Student: The target is a methyltransferase small domain-containing protein from Clostridia: MTEKPEKINDDITLLQNPGSLAFGTDAYLLSAYLRHAPKQTACELGAGSGVVSLLAAARGRFSHITAVEIQEPLASLAAYNVEKNGFSAKIDVICADIRQNAPAFREAFGVVFANPPYLPRGCGKESENAADAASRHEVYGGIMDFAAAAAAYLRYGGLFYTVYRPDRLPELLLACKQHRLTPKRMTLVFPTTAHSPSLVLLEAKKHGAPGLFLTKPLIIYRAGLEQKNENYTDDMKYIYENGAFHEQYQKP

The starting design is a 66-residue minibinder: MGTYETLEKHGYIDKDGNPNKLFSIEVLLAVIMLLEITLEEGNEKEKIKAKKDLKKIRKLYDKLTK

In silico complex, binder last:
Amino acid sequence: MTEKPEKINDDITLLQNPGSLAFGTDAYLLSAYLRHAPKQTACELGAGSGVVSLLAAARGRFSHITAVEIQEPLASLAAYNVEKNGFSAKIDVICADIRQNAPAFREAFGVVFANPPYLPRGCGKESENAADAASRHEVYGGIMDFAAAAAAYLRYGGLFYTVYRPDRLPELLLACKQHRLTPKRMTLVFPTTAHSPSLVLLEAKKHGAPGLFLTKPLIIYRAGLEQKNENYTDDMKYIYENGAFHEQYQKP
Amino acid sequence: MGTYETLEKHGYIDKDGNPNKLFSIEVLLAVIMLLEITLEEGNEKEKIKAKKDLKKIRKLYDKLTK
Repeated sequence: MTEKPEKINDDITLLQNPGSLAFGTDAYLLSAYLRHAPKQTACELGAGSGVVSLLAAARGRFSHITAVEIQEPLASLAAYNVEKNGFSAKIDVICADIRQNAPAFREAFGVVFANPPYLPRGCGKESENAADAASRHEVYGGIMDFAAAAAAYLRYGGLFYTVYRPDRLPELLLACKQHRLTPKRMTLVFPTTAHSPSLVLLEAKKHGAPGLFLTKPLIIYRAGLEQKNENYTDDMKYIYENGAFHEQYQKP
Repeated sequence: MGTYETLEKHGYIDKDGNPNKLFSIEVLLAVIMLLEITLEEGNEKEKIKAKKDLKKIRKLYDKLTK
């Protein structure tokens, strides 16, 4: 993809081709989890290289995406990827800190989505220096900061989507409760039936009524085989081929 | 359909009523937290169902944690 400037399909060039998504499994699944909402504007928090926004735009998920990234080098990379793939009309990249007041974004979006970094909570391990450790903690923000920004940016009844570690799910749910983002759909992702879950995908609704739809689990690979694309389960193959979860994952 | 029935339908609970080994303790705890929120904030119908589900889910949690 990156070596082929004449690539014109909807696949994202930064991913090279669909078969090489090993580093982007969480991003790929988050992008597929987003409901089709072509009349809604959306915001990505912590966009990194822009891969989730690019996949969403390539699939026509939203009318427009604002992609926010605090780290200037990553924001510049995301902007480059947006231009390179021809999505400058659909995606704006903003280098900004989601913890800062952003009046222009207040209640401006129908959808907010995030693939937040999984920073260890309460890790007491000293970094190479104290300034670096404190800066990393404050600069990236925790899941509470992502939930706060999502709640502030969403319209009433808008949807927040995220992917997170299953072993930190209580932290995610607490953050959602404190900001009135009601969990509505949750999917656990397992490498194989012999493994603990590796990812959790969550859809929450700003001021939504209680009532969680816990879907069928997504098992990525067939049991007893190498963890390669050839060995995807039927459900994972469907996601890979269609860029969306099968309808059994989307009720109601 | 309630939370317990959903867990059972999708195989998180086996045919003997035990938690499936795919089901991590963090997920059970998260489900308990969500049901407790429903007990606080739900309508009467939702609260009644959440109370019933919570009894069942706490038993599963106890089995997994001893």

How does it sit?

Tutor: It has no reliable placement on the target, so its contacts are unknown. Every structure and binding outcome here is computed, not measured.

Student: What does E26I/V27F/L34V/I37V do in the binder's second helix?

Tutor: Predicted affinity is lower. The edits remove a charge and reshape hydrophobic side chains, but without a settled position, contacts cannot explain the loss.

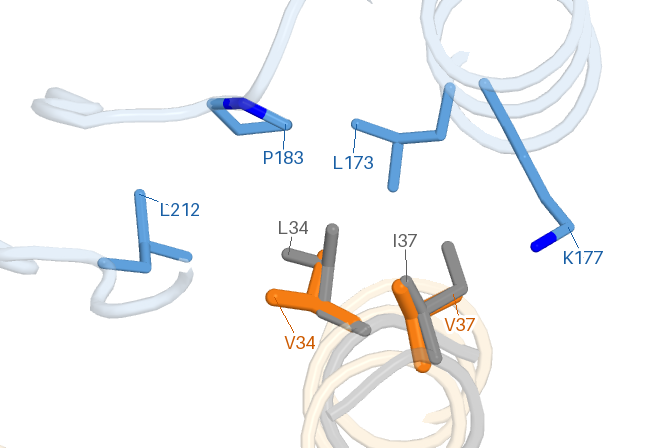
L34V/I37V near target L173, K177, P183 and L212, with old side chains gray, new ones orange and target residues blue. Only one of the repeated predictions is pictured each time, with dashes for its possible hydrogen bonds; the discussion ignores those that don't recur across predictions.

Student: And L7V, in the first helix?

Tutor: Predicted affinity is about the same. Shortening this side chain leaves the placement unresolved, and the start remains the parent sequence.

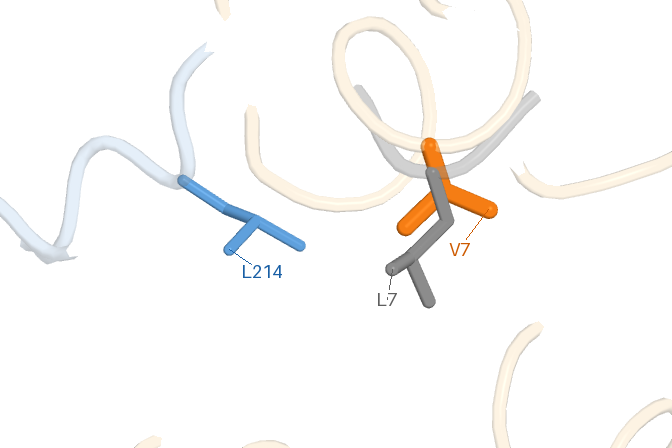
L7V beside target L214.

Student: What about L7E/S24D/L34H?

Tutor: This design is predicted to impair binding. Trading leucines for polar residues may cost hydrophobic burial, though no dependable contacts support that guess.

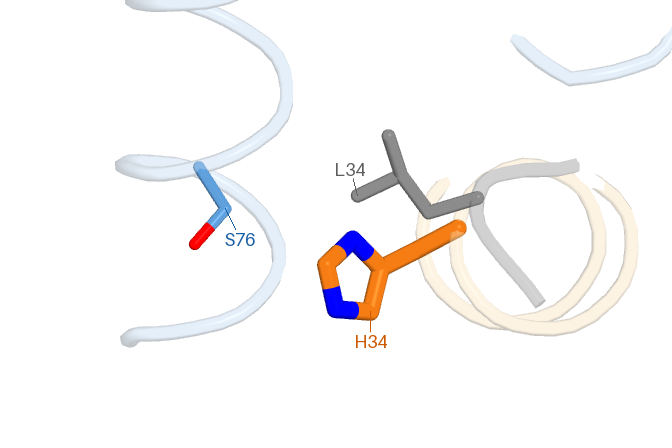
L34H near target S76, with the old binder overlaid on the new pose.

Student: And L22F, in a binder loop?

Tutor: Predicted binding hardly changes. With an aromatic ring there, the binder still finds no definite position.

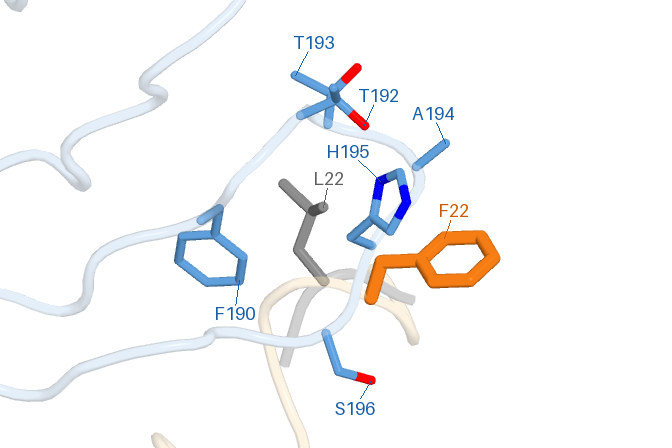
L22F near target F190, T193 and H195.

Student: What does H10Y/Y12M/L22N/E46Q do?

Tutor: Predicted affinity is higher, making this the parent sequence. The binder now has a clear placement: Y10 rests against target K216 and P217, and M12 against P217. N22 touches target H195 and hydrogen-bonds to the T193 backbone, while Q46 hydrogen-bonds to the target's P210 backbone. Amide side chains plausibly suit these exposed loop backbones, but no single edit can take the credit.

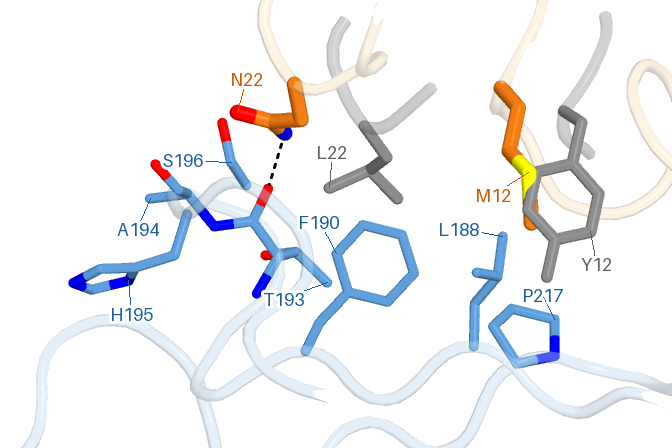
L22N/Y12M near target F190, T193, H195 and P217.

Student: Binder T6 touches target L214, A30 meets L169 and L173, and T38 grazes P210 and G211. How does T6I/A30I/T38S fare?

Tutor: Predicted affinity is much lower, and the placement becomes uncertain. Isoleucine may be too bulky where alanine fits against the target helix, although the other edits could contribute.

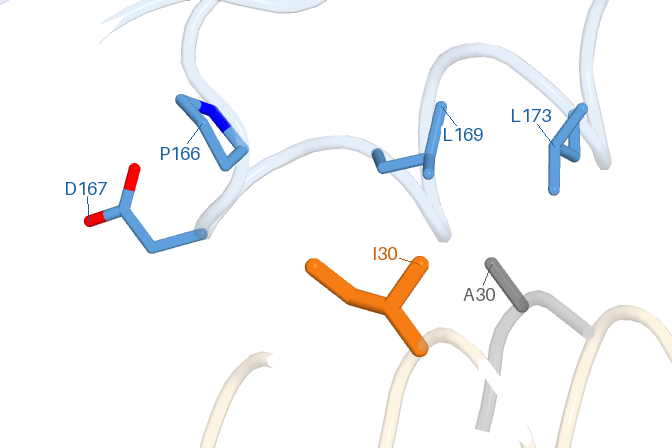
A30I near target P166, D167, L169 and L173.

Student: What about E8K/M12L/L34V? Binder E8 has no lasting contact, M12 touches target P217, and L34 meets L173, P183 and L212.

Tutor: It is predicted to improve binding and becomes the parent sequence. K8 stays unengaged, L12 meets target F190, and V34 keeps only L212, while binder M33 gains L173. A smaller residue at 34 may let its neighbor settle closer, but the new loop contact could matter too.

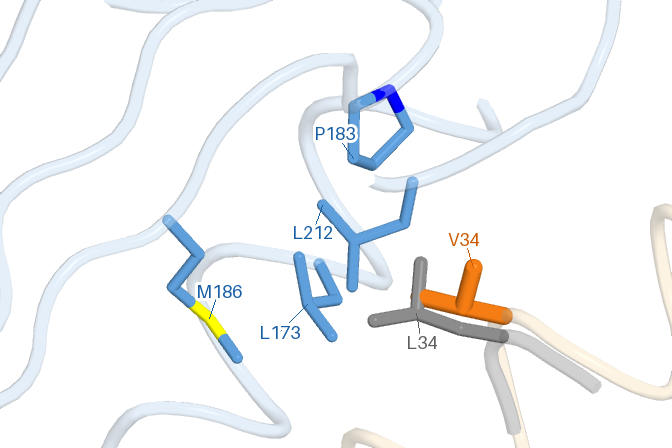
L34V near target L173, P183, M186 and L212.

Student: Binder E26 lies against target D167 and P170. What happens with E26W?

Tutor: Predicted affinity is lower. Tryptophan keeps those partners and adds target P166, and contacts appear elsewhere, but binder M33 loses L173. The large ring may shift the helix into a poorer fit despite touching more.

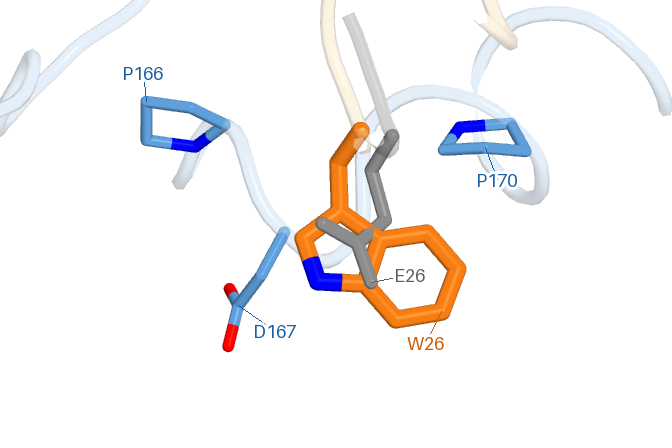
E26W near target P166, D167 and P170.

Student: And T6I/L7M/Y10F/E26F? Binder T6 and L7 touch target L214, Y10 meets K216 and P217, and E26 meets D167 and P170.

Tutor: The design is predicted to impair binding severely and has no trustworthy placement. Another ring at 26 may fit poorly, but its effect cannot be separated from the first-helix edits.

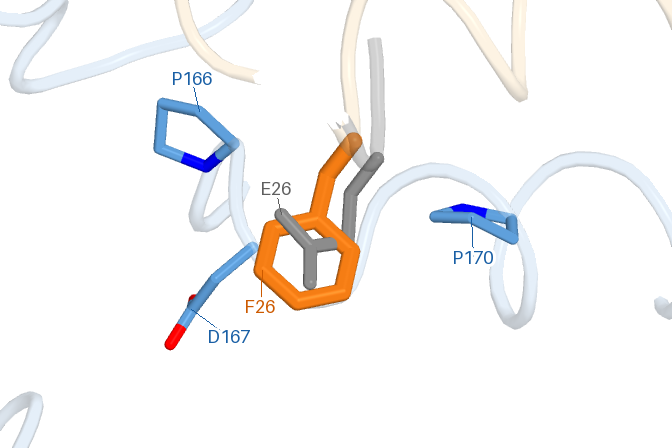
E26F near target P166, D167 and P170.

Student: Binder L12 touches target F190, M33 meets P170, L173 and L174, V34 meets L212, and I37 meets K177. What of L12N/M33L/V34R/I37V?

Tutor: Predicted affinity is far lower, with no clear binding position. Putting polar asparagine and charged arginine against hydrophobic partners is a likely cause, though neither edit is isolated.

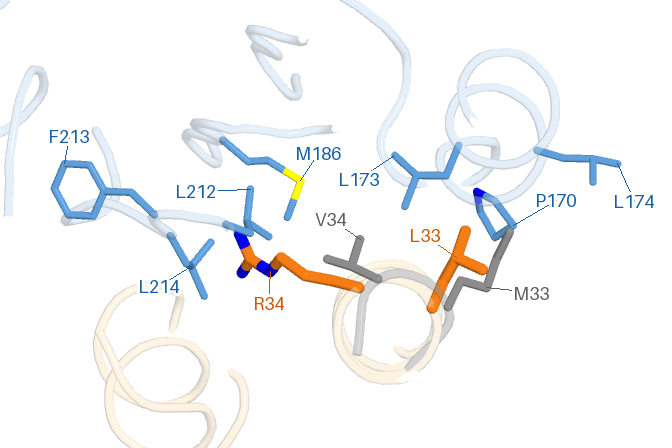
M33L/V34R overlaid on the earlier design's pose, near target P170, L173, L174 and L212.

Student: Binder T3 just brushes target L214. What does T3I do?

Tutor: Predicted affinity is much higher, and this becomes the parent sequence. I3 now sits against L214, alongside binder T6 and L7. Replacing a hydroxyl with more hydrocarbon probably covers that leucine better, shielding it from water.

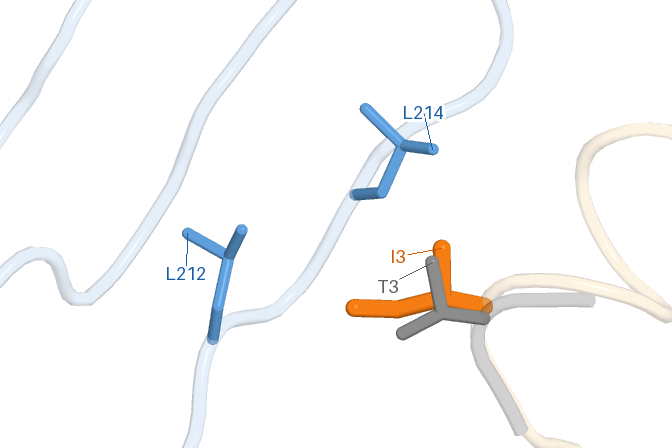
T3I near target L212 and L214.

Student: How about V34F/I37L/E40A/Q46E? Binder V34 touches target L212, I37 touches K177, E40 has no regular partner, and Q46 hydrogen-bonds to the P210 backbone.

Tutor: It is predicted to impair binding greatly. F34 adds target P183, but L37 only skims K177, E46 loses the hydrogen bond, and A40 stays free. Binder M33 also loses L173, although A30 and E41 gain contacts. Phenylalanine may wedge the helices apart, and charged glutamate cannot donate a hydrogen bond as glutamine can; either could contribute.

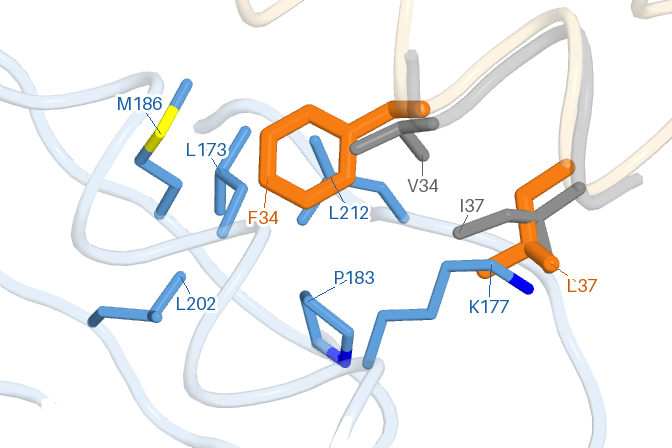
V34F/I37L near target L173, K177, P183 and L212.

Student: And P19W/N22A/E26D/M33A? Binder P19 has no stable contact, N22 engages target T193 and H195, E26 meets D167 and P170, and M33 meets P170, L173 and L174.

Tutor: Predicted affinity is far lower, and the placement is unreliable. The alanines remove a hydrogen-bonding amide and a long hydrophobic side chain, both plausible causes.

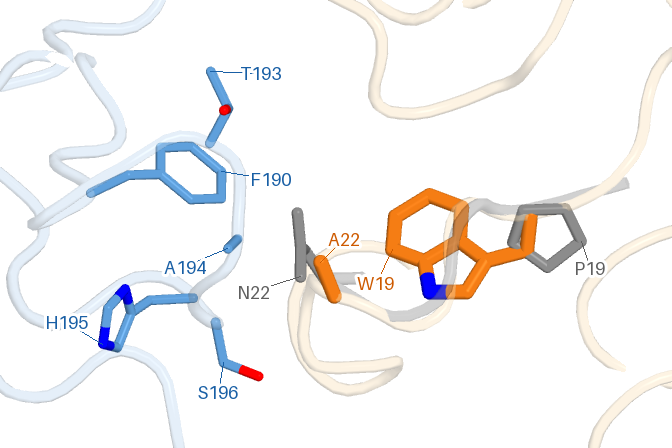
N22A/P19W overlaid on the earlier design's pose, near target F190, T193 and H195.

Student: What about E26D alone, beside target D167 and P170?

Tutor: Predicted affinity is essentially unchanged, so the parent sequence keeps E26. Aspartate holds the same contacts, suggesting that the previous loss comes mainly from the other edits.

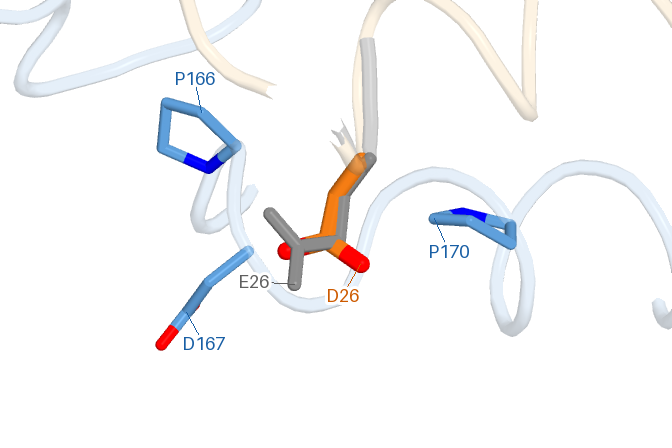
E26D near target P166, D167 and P170.

Student: Binder E40 has no consistent target contact. How does E40Y fare?

Tutor: It is predicted to impair binding. Tyrosine finds no partner either. Elsewhere, binder V27 gains target P166, A30 gains P170, and E41 forms a salt bridge with K177, so the contacts do not explain the loss.

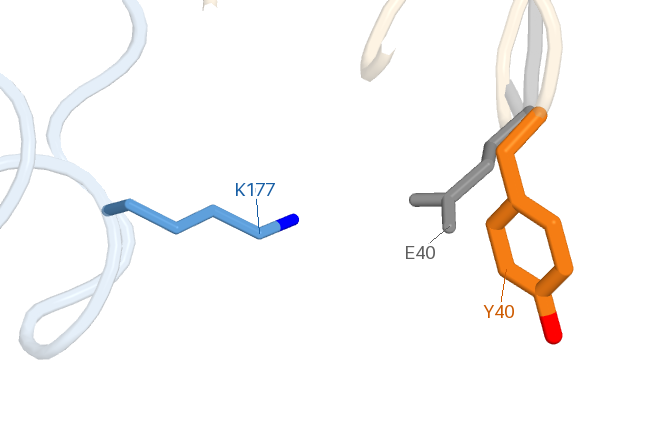
E40Y near target K177.

Student: What of Y10R/K21R/A30P? Binder Y10 touches target K216 and P217, K21 has no lasting partner, and A30 meets L169 and L173.

Tutor: Predicted affinity is much lower, with no convincing placement. Proline may distort the second helix where it meets the target, and losing the tyrosine ring could add to that.

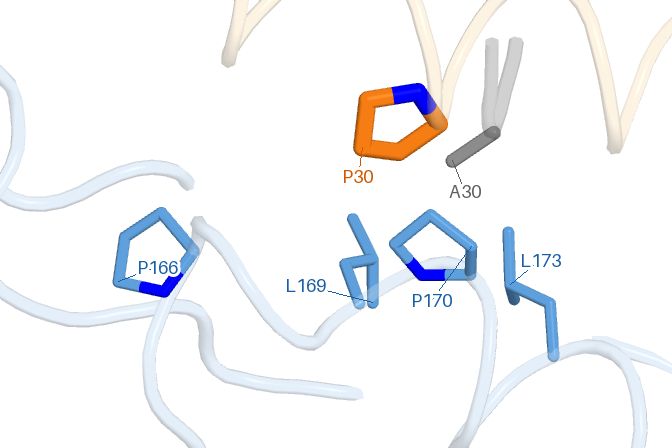
A30P near target P166, L169, P170 and L173.

Student: And M33A alone, where methionine touches target P170, L173 and L174?

Tutor: That edit is predicted to impair binding sharply. Alanine keeps none of those contacts, and binder V27 reaching target P166 does not compensate. Methionine's length appears necessary to span this hydrophobic patch.

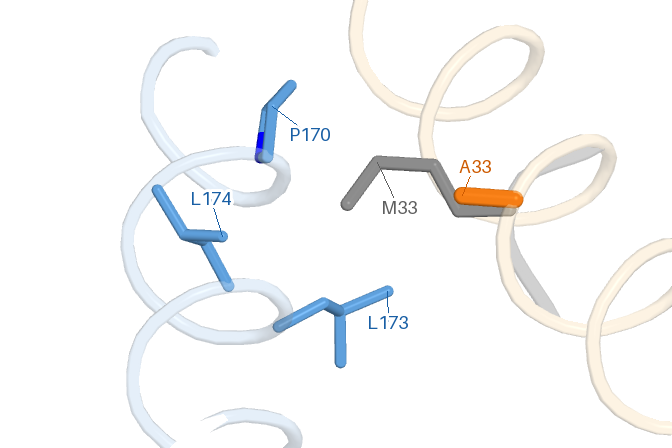
M33A near target P170, L173 and L174.

Student: Its neighbor V34 touches target L212. What does V34A do?

Tutor: Predicted binding stays about level, and the parent sequence keeps V34. Alanine still reaches L212, so this position seems to need little bulk.

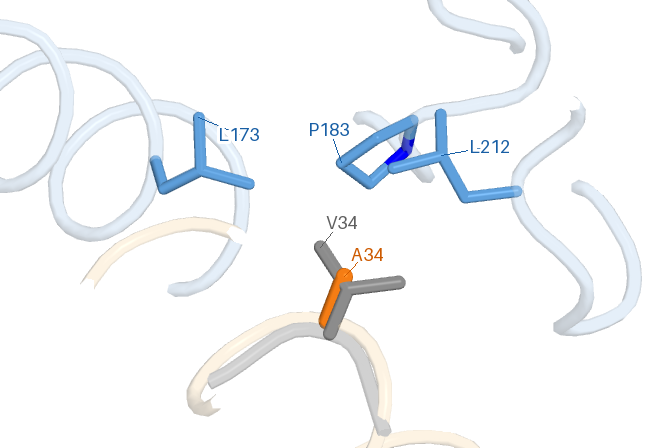
V34A near target L173, P183 and L212.

Student: Which design comes out best overall?

Tutor: The one carrying T3I/E8K/H10Y/Y12L/L22N/L34V/E46Q, whose predicted affinity is far higher than the start's: MGIYETLKKYGLIDKDGNPNKNFSIEVLLAVIMVLEITLEEGNEKQKIKAKKDLKKIRKLYDKLTK

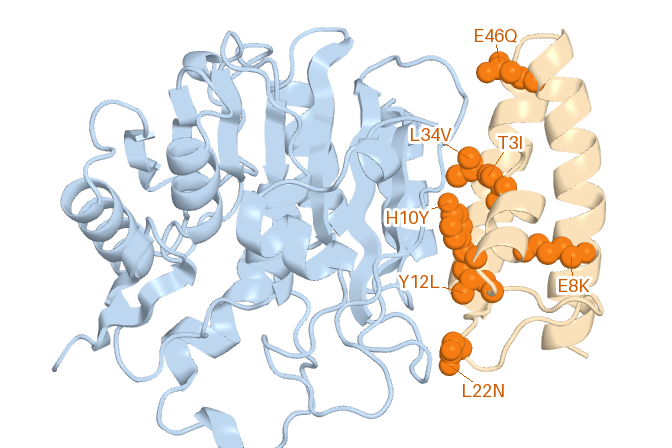
The whole final complex, with the target pale blue, the binder pale orange and side chains that differ from the start as orange spheres.

Student: What does this target want from a binder?

Tutor: The predictions favor hydrophobic side chains sized to their sites. The clearest cases are isoleucine at binder position 3, joining T6 and L7 on target L214, and methionine at 33, spanning target P170, L173 and L174. Small residues appear to suit 30 and 34, while either glutamate or aspartate serves at 26.

Other positions have less direct support. Binder Y10 lays a ring against target K216 and P217, and nonpolar L12, V27 and I37 meet target F190, L188 and K177, respectively. Amides at 22 and 46 hydrogen-bond to the target's loop backbones.

The predictions disfavor alanine at 33, tryptophan at 26 and tyrosine at 40. Combined edits also caution against bulk or proline at 30, aromatic or charged residues at 34, and removing those amides.